Researcher: This site mixes exposed strand backbone and greasy side chains with a charged, polar turn. How does a small binder satisfy them all? The target is an FeS cluster biogenesis domain-containing protein from Actinomycetes.

The target sequence: MLAMTDAAAEAISALTSQDGQQAAGLRFAVREENESGAQLALSIAPAPEDGDQVLGTDSGARVFLEPQAATFLDDKVLDVQQDEQGQLNFAVMQQEG

The starting 78-residue minibinder: SNPEILIVVLLKKDKKGTYNLNPMRADEEHAEEIFKLLRELQKKNKDRWEEVFKKISEAMKTKNVEEFLKFLKELLKQ

This is the structural model for those sequences.
């Protein structure tokens, strides 16, 4: 199951709550996965699509994982940082153990 | 409100980690074209992907999807 740092959960909660919709989430889809890495498309979705894995935290962050994304991210940790221009930068790392 | 797609490209750099490029915002049509070009670039440049990845990451800082598409097309010609 994808793990999230506190920073990631807070950033996602802020992004998905802007319109006052508690069901909105950050949806992850995989466009390419191979030996060199992966390409992901992220979007704000008002609801999960059929078959999505739904993750939530106490902070109210909601994450929707397309089935392929759920498999890819199952052993990963999601972190988020803002750069100097205020843009979000996502980092995905292997879980320890 | 930003209904656009955030494109995230991850490099598998070590045995336990992956790293992202600077994200690029694009509408759906631009995003699909970008994903296609990235797939082709990765296939053509498998043996030097980390080097090519760095060039792509720098180009993503422009934050202009049209300029980024031009860059990818030119890079693919090499």
């Amino acid at each position: 199951m994808l793990a999230m740092t506190d920073a990631a959960a807070e950033a996602i909660s802020a992004l998905t709550s802007q319109d006052g919709q508690q069901a909105a989430g950050l949806r992850f889809a995989v466009r390419e996965e191979n030996e060199s890495g992966a390409q992901l498309a992220l979007s704000i979705a008002p609801a999960p699509e059929d078959g999505d894995q739904v993750l939530g935290t106490d902070s109210g962050a909601r994450v929707f994982l397309e089935p392929q994304a759920a498999t890819f991210l199952d052993d990963k940790v999601l972190d988020v940082q803002q750069d100097e221009q205020g843009q979000l930068n996502f980092a995905v790392m292997q879980q320890e153990g | 409100s930003n209904p656009e797609i955030l494109i995230v490209v991850l490099l598998k750099k070590d045995k336990k980690g992956t790293y992202n490029l600077n994200p690029m915002r694009a509408d759906e049509e631009h995003a699909e074209e970008i994903f296609k070009l990235l797939r082709e670039l990765q296939k053509k440049n498998k043996d030097r992907w980390e080097e090519v990845f760095k060039k792509i990451s720098e180009a993503m800082k422009t934050k202009n999807v049209e300029e980024f598409l031009k860059f990818l097309k030119e890079l693919l010609k090499q």

Modeller: Every structure and binding effect here is a prediction and may be mistaken. The binder's first strand pairs with the target's strand from Ala38 to Leu42, its second strand lies near target Asn89, and its first helix covers target Arg31 and Gln39. Each step makes swaps in the parent sequence, the best design so far, and is compared with it.

Researcher: What does Thr18Glu + Gln42Glu do?

Modeller: Predicted binding is much weaker, with no reliable placement of the binder. Its Thr18 only grazes target Val92 in the parent, while its Gln42 hydrogen-bonds to target Asn34. Added negative charge may sit badly near the target's acidic turn, though either swap could be responsible.

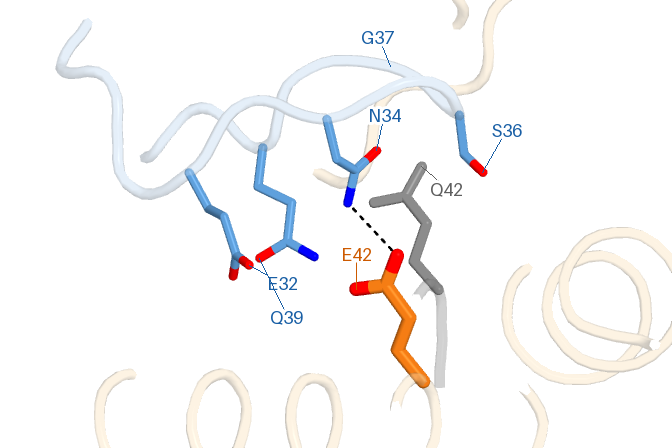
Gln42Glu near target Glu32, Asn34 and Gln39, with the old side chain gray, the new one orange and target residues blue. Here and below, any dashes link polar atoms that lie close in one sampled model; the text follows the consensus of the predictions, so the two can differ.

Researcher: And Phe35His + Lys46Ile?

Modeller: The modelled interaction gets far weaker, and the docking is uncertain. Binder Phe35 normally rests against target Arg31, Gln39, Leu40 and Ala41, and binder Lys46 forms a salt bridge with target Glu35. Histidine is smaller and more polar than phenylalanine, and isoleucine cannot pair with an acid.

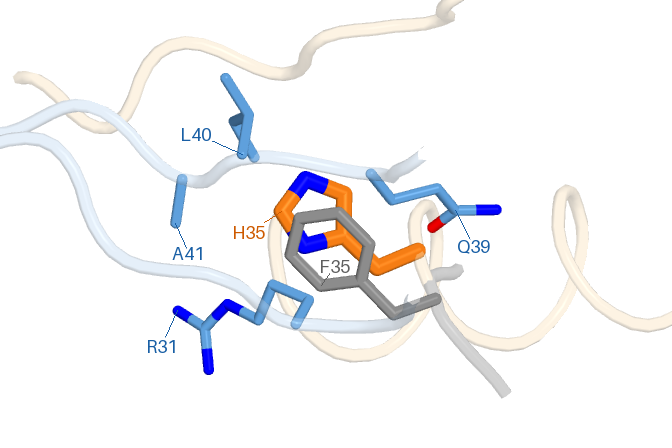
Phe35His beside target Arg31, Gln39, Leu40 and Ala41.

Researcher: How about Phe35Leu + Arg39His?

Modeller: Again predicted binding is much weaker, without a dependable arrangement. Leucine stays greasy but lacks the broad ring face. Histidine, short and mostly neutral, probably cannot replace binder Arg39's salt bridge to target Glu32.

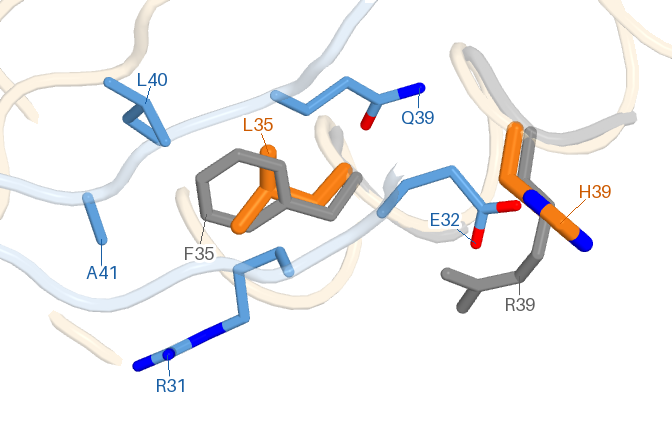
Phe35Leu + Arg39His laid onto the parent's pose, near target Arg31, Glu32 and Gln39.

Researcher: What comes of Phe35Ile + Gln42Asp?

Modeller: A far weaker modelled interaction, with no trustworthy new contacts to inspect. Branched isoleucine may cover the target's strand less well than a flat ring, and aspartate puts a charge on the binder's partner for target Asn34.

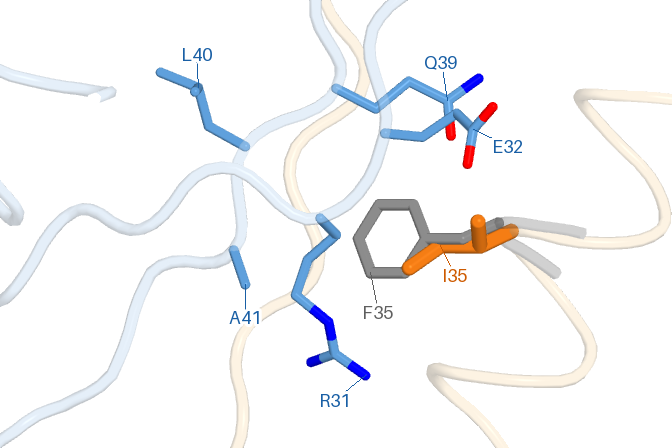
Phe35Ile with target Arg31, Gln39, Leu40 and Ala41.

Researcher: What about Leu6Glu + Leu38His?

Modeller: Predicted binding becomes much weaker, and the binder finds no convincing position. In the parent, binder Leu6 pairs its backbone with target Leu42 and nestles against that residue and Phe90, while binder Leu38 leans on target Gln39. Burying glutamate in that greasy patch would be costly, though histidine may also contribute.

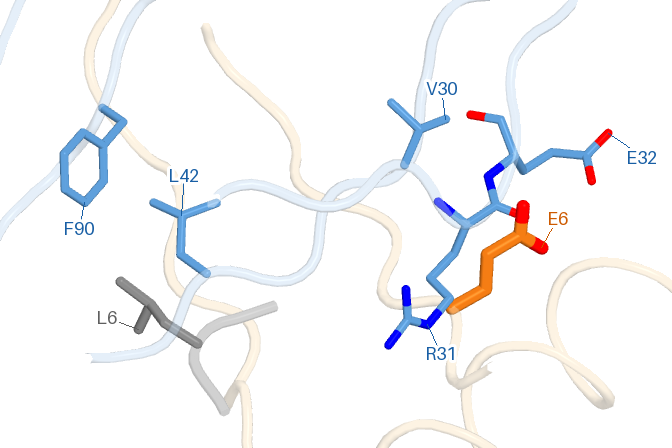
Leu6Glu laid onto the parent's pose, near target Leu42 and Phe90.

Researcher: How does Leu10Gln + Arg39Gln fare?

Modeller: The modelled interaction gets much weaker, leaving the complex poorly defined. Binder Leu10 ordinarily fills the space among target Ala38, Leu40, Phe72 and Val92, where an amide would find few side chains to hydrogen-bond with. Glutamine at binder position 39 also gives up the charge that pairs with target Glu32.

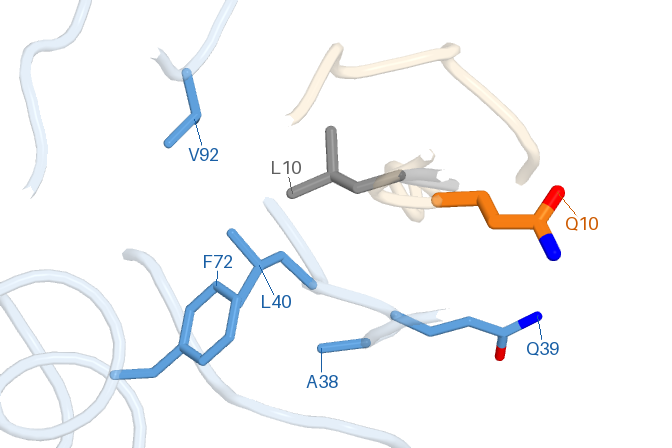
Leu10Gln among target Ala38, Leu40, Phe72 and Val92.

Researcher: And Lys16Pro + Phe35Leu?

Modeller: Predicted binding is far weaker, with no credible docking. Binder Lys16 only brushes target Gln94, so losing the Phe35 ring is the likelier cause, although proline could distort the binder's loop.

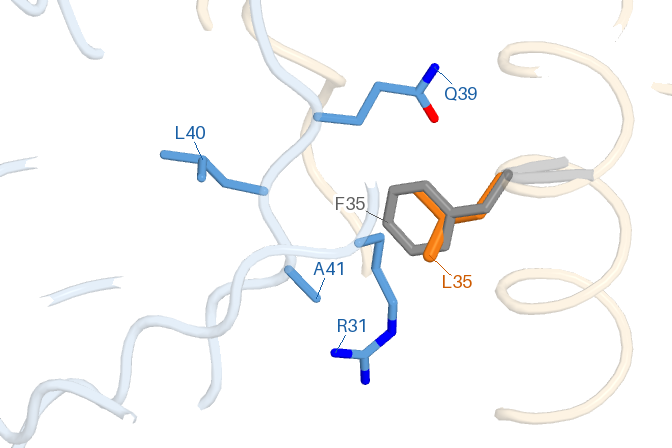
Phe35Leu laid onto the parent's pose, beside target Arg31, Gln39 and Ala41.

Researcher: What happens with Val8Leu + Leu10Phe?

Modeller: The modelled interaction gets weaker. Both binder residues keep their backbone hydrogen bonds, and Leu8 adds contact with target Leu40, but Phe10 loses the side-chain contact with target Ala38. Binder Gln42 gains a hydrogen bond to target Gln39, while binder Ile5 and Trp49 leave target Ala41 and Ser36. The extra bulk may disturb the fit.

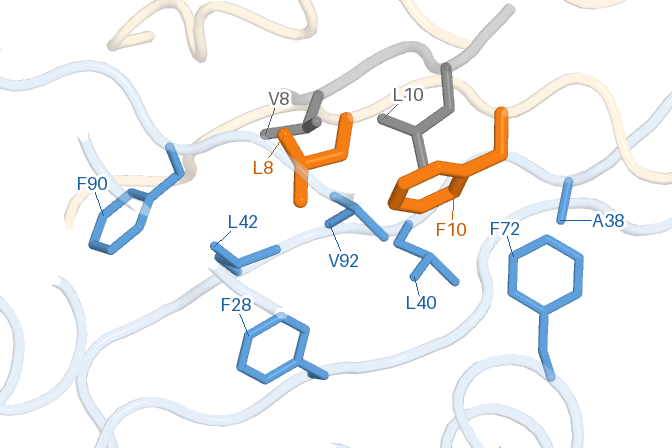
Val8Leu + Leu10Phe against target Ala38, Leu40, Leu42, Phe72 and Val92.

Researcher: What does Lys12Arg + Arg39Glu bring?

Modeller: Much weaker predicted binding and no settled pose. Binder Lys12 holds target Ser36 partly through its backbone, which arginine could also do. The charge reversal is more suspect, since binder Glu39 would face target Glu32.

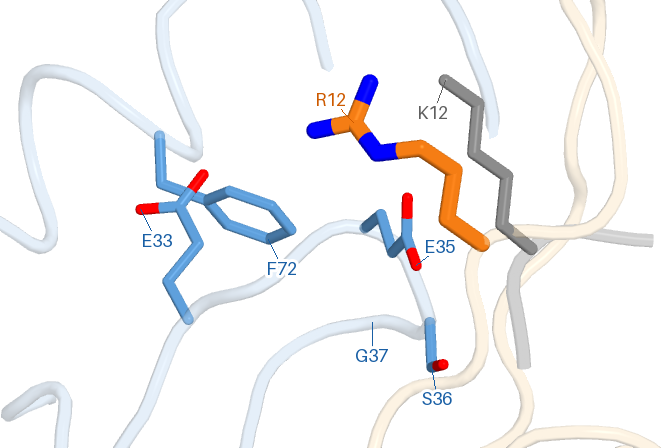
Lys12Arg near target Glu35, Ser36 and Gly37.

Researcher: How about Leu11Ile + Glu32Ala?

Modeller: Predicted binding is weaker. Binder residue 11 skims target Ser36 either way, with isoleucine also brushing Gly37. Alanine removes the salt bridge between binder Glu32 and target Arg31, and binder Leu10 loses side-chain contact with target Ala38. Either loss could matter.

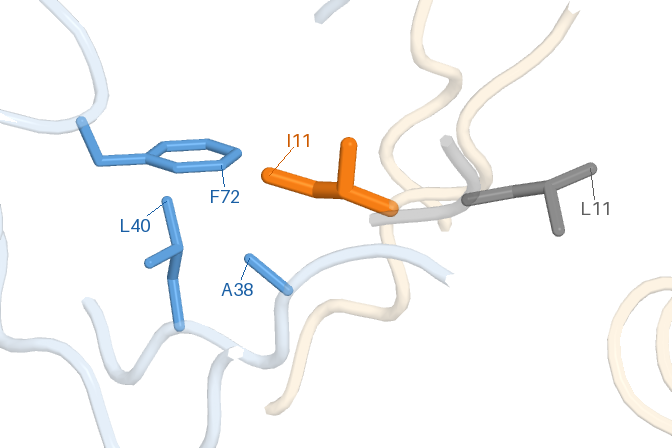
Leu11Ile, with the old binder laid onto the new pose, near target Ala38, Leu40 and Phe72.

Researcher: And Leu6Ile + Lys55Glu?

Modeller: The modelled interaction is essentially unchanged, so the parent stays. Binder position 55 makes no lasting target contact with either side chain. Yet the strand pairing slips by one residue: binder Ile7, Val9 and Leu11 now hydrogen-bond to the backbone of target Leu42, Leu40 and Ala38. Binder Ile6 trades Leu6's contacts with target Leu42 and Phe90 for Ala41. The two registers appear comparable.

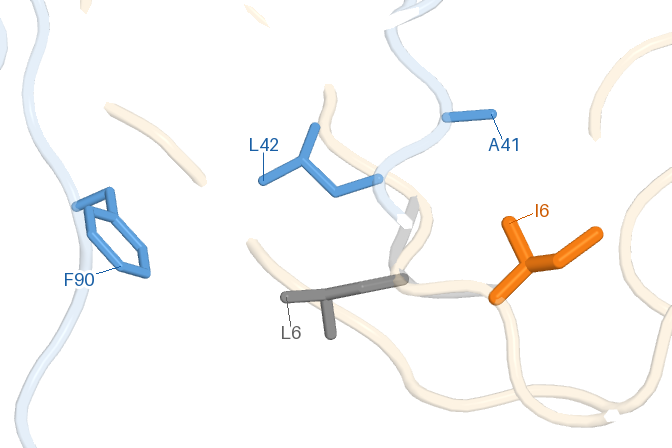
Leu6Ile beside target Ala41, Leu42 and Phe90.

Researcher: What follows from Thr18Asn + Asn22Ala?

Modeller: Predicted binding gets weaker. Binder residue 18 goes from grazing target Val92 to resting on Met93, and binder residue 22 remains marginal to target Asn89. Binder Leu21 gains a backbone hydrogen bond with target Phe90, but binder Leu6 loses that ring and Pro23 leaves target Asn89. The exchange may simply be unfavorable.

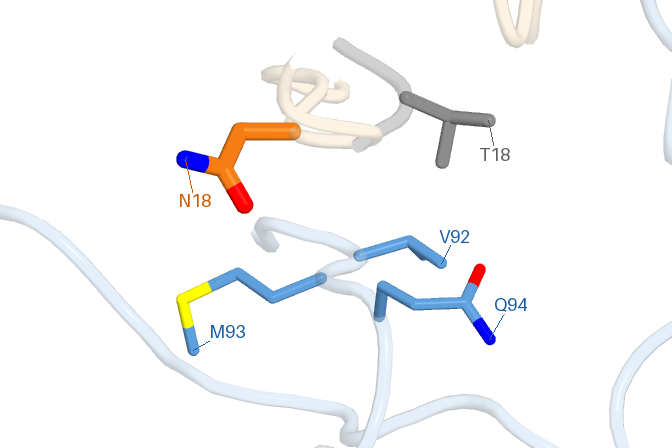
Thr18Asn near target Val92, Met93 and Gln94.

Researcher: What about Leu6Tyr + Glu32Thr?

Modeller: The modelled interaction is weaker. Binder Tyr6 only skims target Ala41 and Leu42, without leucine's backbone pairing or contact with target Phe90, perhaps because it is too bulky. Threonine forfeits the salt bridge to target Arg31. Binder Ile5, Leu10 and Trp49 also lose contacts along the target's strand and turn.

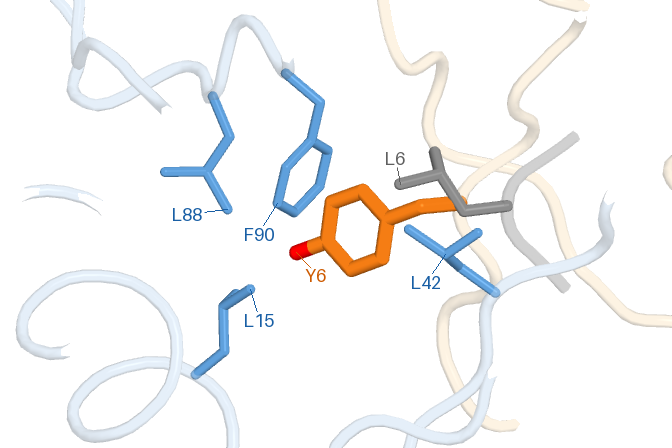
Leu6Tyr near target Leu42, Leu88 and Phe90.

Researcher: And Phe35Gly + Leu38Asn?

Modeller: Predicted binding is far weaker, and the placement is unreliable. Both original binder side chains cover target Gln39. Glycine removes the ring altogether, asparagine is polar, and both tend to destabilize a helix.

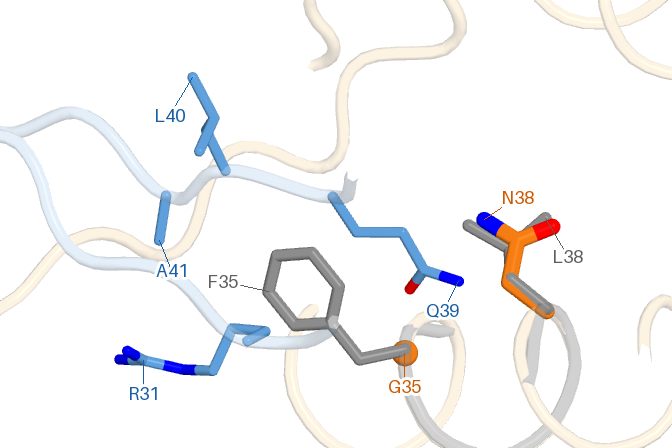
Phe35Gly + Leu38Asn laid onto the parent's pose, over target Arg31, Gln39, Leu40 and Ala41.

Researcher: How does Val9Leu + Leu21Asn turn out?

Modeller: The modelled interaction gets stronger, and this becomes the parent sequence. Binder Leu9 settles against target Gln39, which valine hardly reached. Binder Asn21 makes a hydrogen bond involving backbone with target Asn89, where leucine had no persistent contact. Binder Val8 and Pro23 also meet target Phe90, with Pro23 leaving Asn89. Longer reach and added polar bonding could both help.

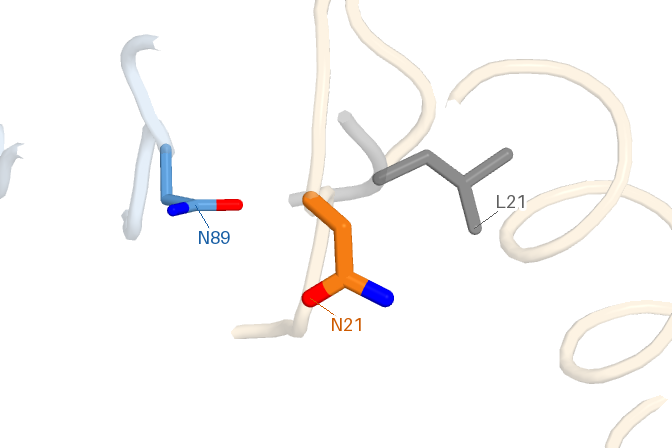
Leu21Asn, with the old binder laid onto the new pose, beside target Asn89.

Researcher: What does Leu6Ile + Pro23Gln do to that parent?

Modeller: Predicted binding is much stronger, and both swaps are carried forward. Binder Pro23 lay against target Leu88 and Phe90; glutamine hydrogen-bonds to their backbone and touches Asn89. The pose shifts too: binder Ile6 moves from target Leu42 to Ala41, binder Ile7 takes over the pairing with Leu42 and meets Phe90, and binder Val8 gives up target Leu40 and Leu42. Leu6Ile accompanied a similar slip earlier without a gain, which points toward Gln23, but the parent differed then, so the swaps may cooperate.

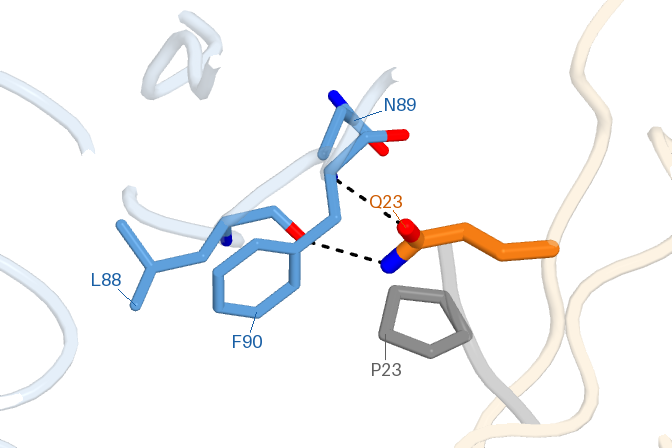
Pro23Gln alongside target Leu88, Asn89 and Phe90.

Researcher: And Leu38Val + Gln42Asp?

Modeller: The modelled interaction gets weaker, so the parent is kept. Binder Val38 still touches target Gln39, and Asp42 still hydrogen-bonds to target Asn34. Binder Lys12 and Lys13 gain contacts with target Ser36, as does binder Tyr19 with target Gln94, but binder Leu11 loses target Leu40 and Gln23 loses its bond to target Leu88. The contacts at the swapped positions do not explain this; charge or poorer helix formation might.

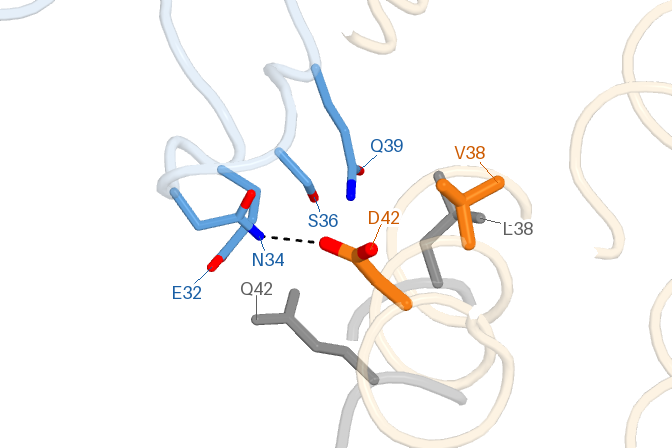
Leu38Val + Gln42Asp near target Glu32, Asn34, Ser36 and Gln39.

Researcher: Which design is best overall?

Modeller: The one carrying Leu6Ile + Val9Leu + Leu21Asn + Pro23Gln. Its predicted binding is much stronger than the starting design's, and its interface is modelled with confidence.

Its sequence: SNPEIIIVLLLKKDKKGTYNNNQMRADEEHAEEIFKLLRELQKKNKDRWEEVFKKISEAMKTKNVEEFLKFLKELLKQ

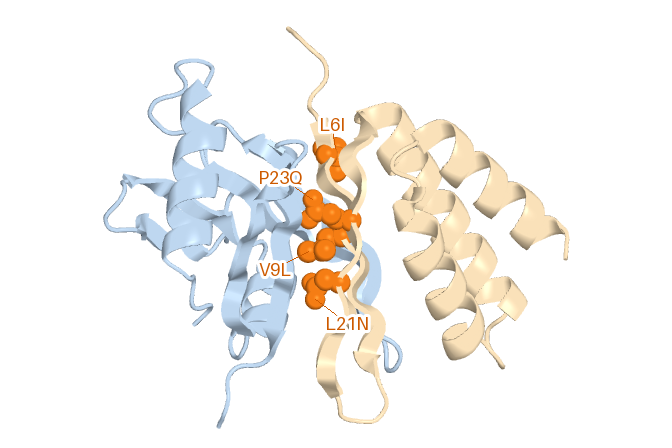
The whole final complex, with the target pale blue, the binder pale orange and side chains that differ from the start as orange spheres.

Researcher: So what does this target want from a binder?

Modeller: The predictions favor a paired strand with medium-sized greasy side chains. Binder Ile7, Leu9 and Leu11 hydrogen-bond to the backbone of target Leu42, Leu40 and Ala38 while covering the patch that includes Phe72, Phe90 and Val92. On the binder's second strand, they favor the amides Asn21 and Gln23, which bond to target backbone at Val92, Leu88 and Phe90.

On the binder's helix, they favor the Phe35 ring and Leu38 over target Gln39, Glu32 opposite target Arg31, Arg39 opposite target Glu32, and neutral Gln42 beside target Asn34. Designs fare worse when they replace that ring, break those salt bridges, put an acid at binder position 42, or push polar or aromatic side chains into the greasy patch. Since the swaps come in pairs, each individual preference remains an inference.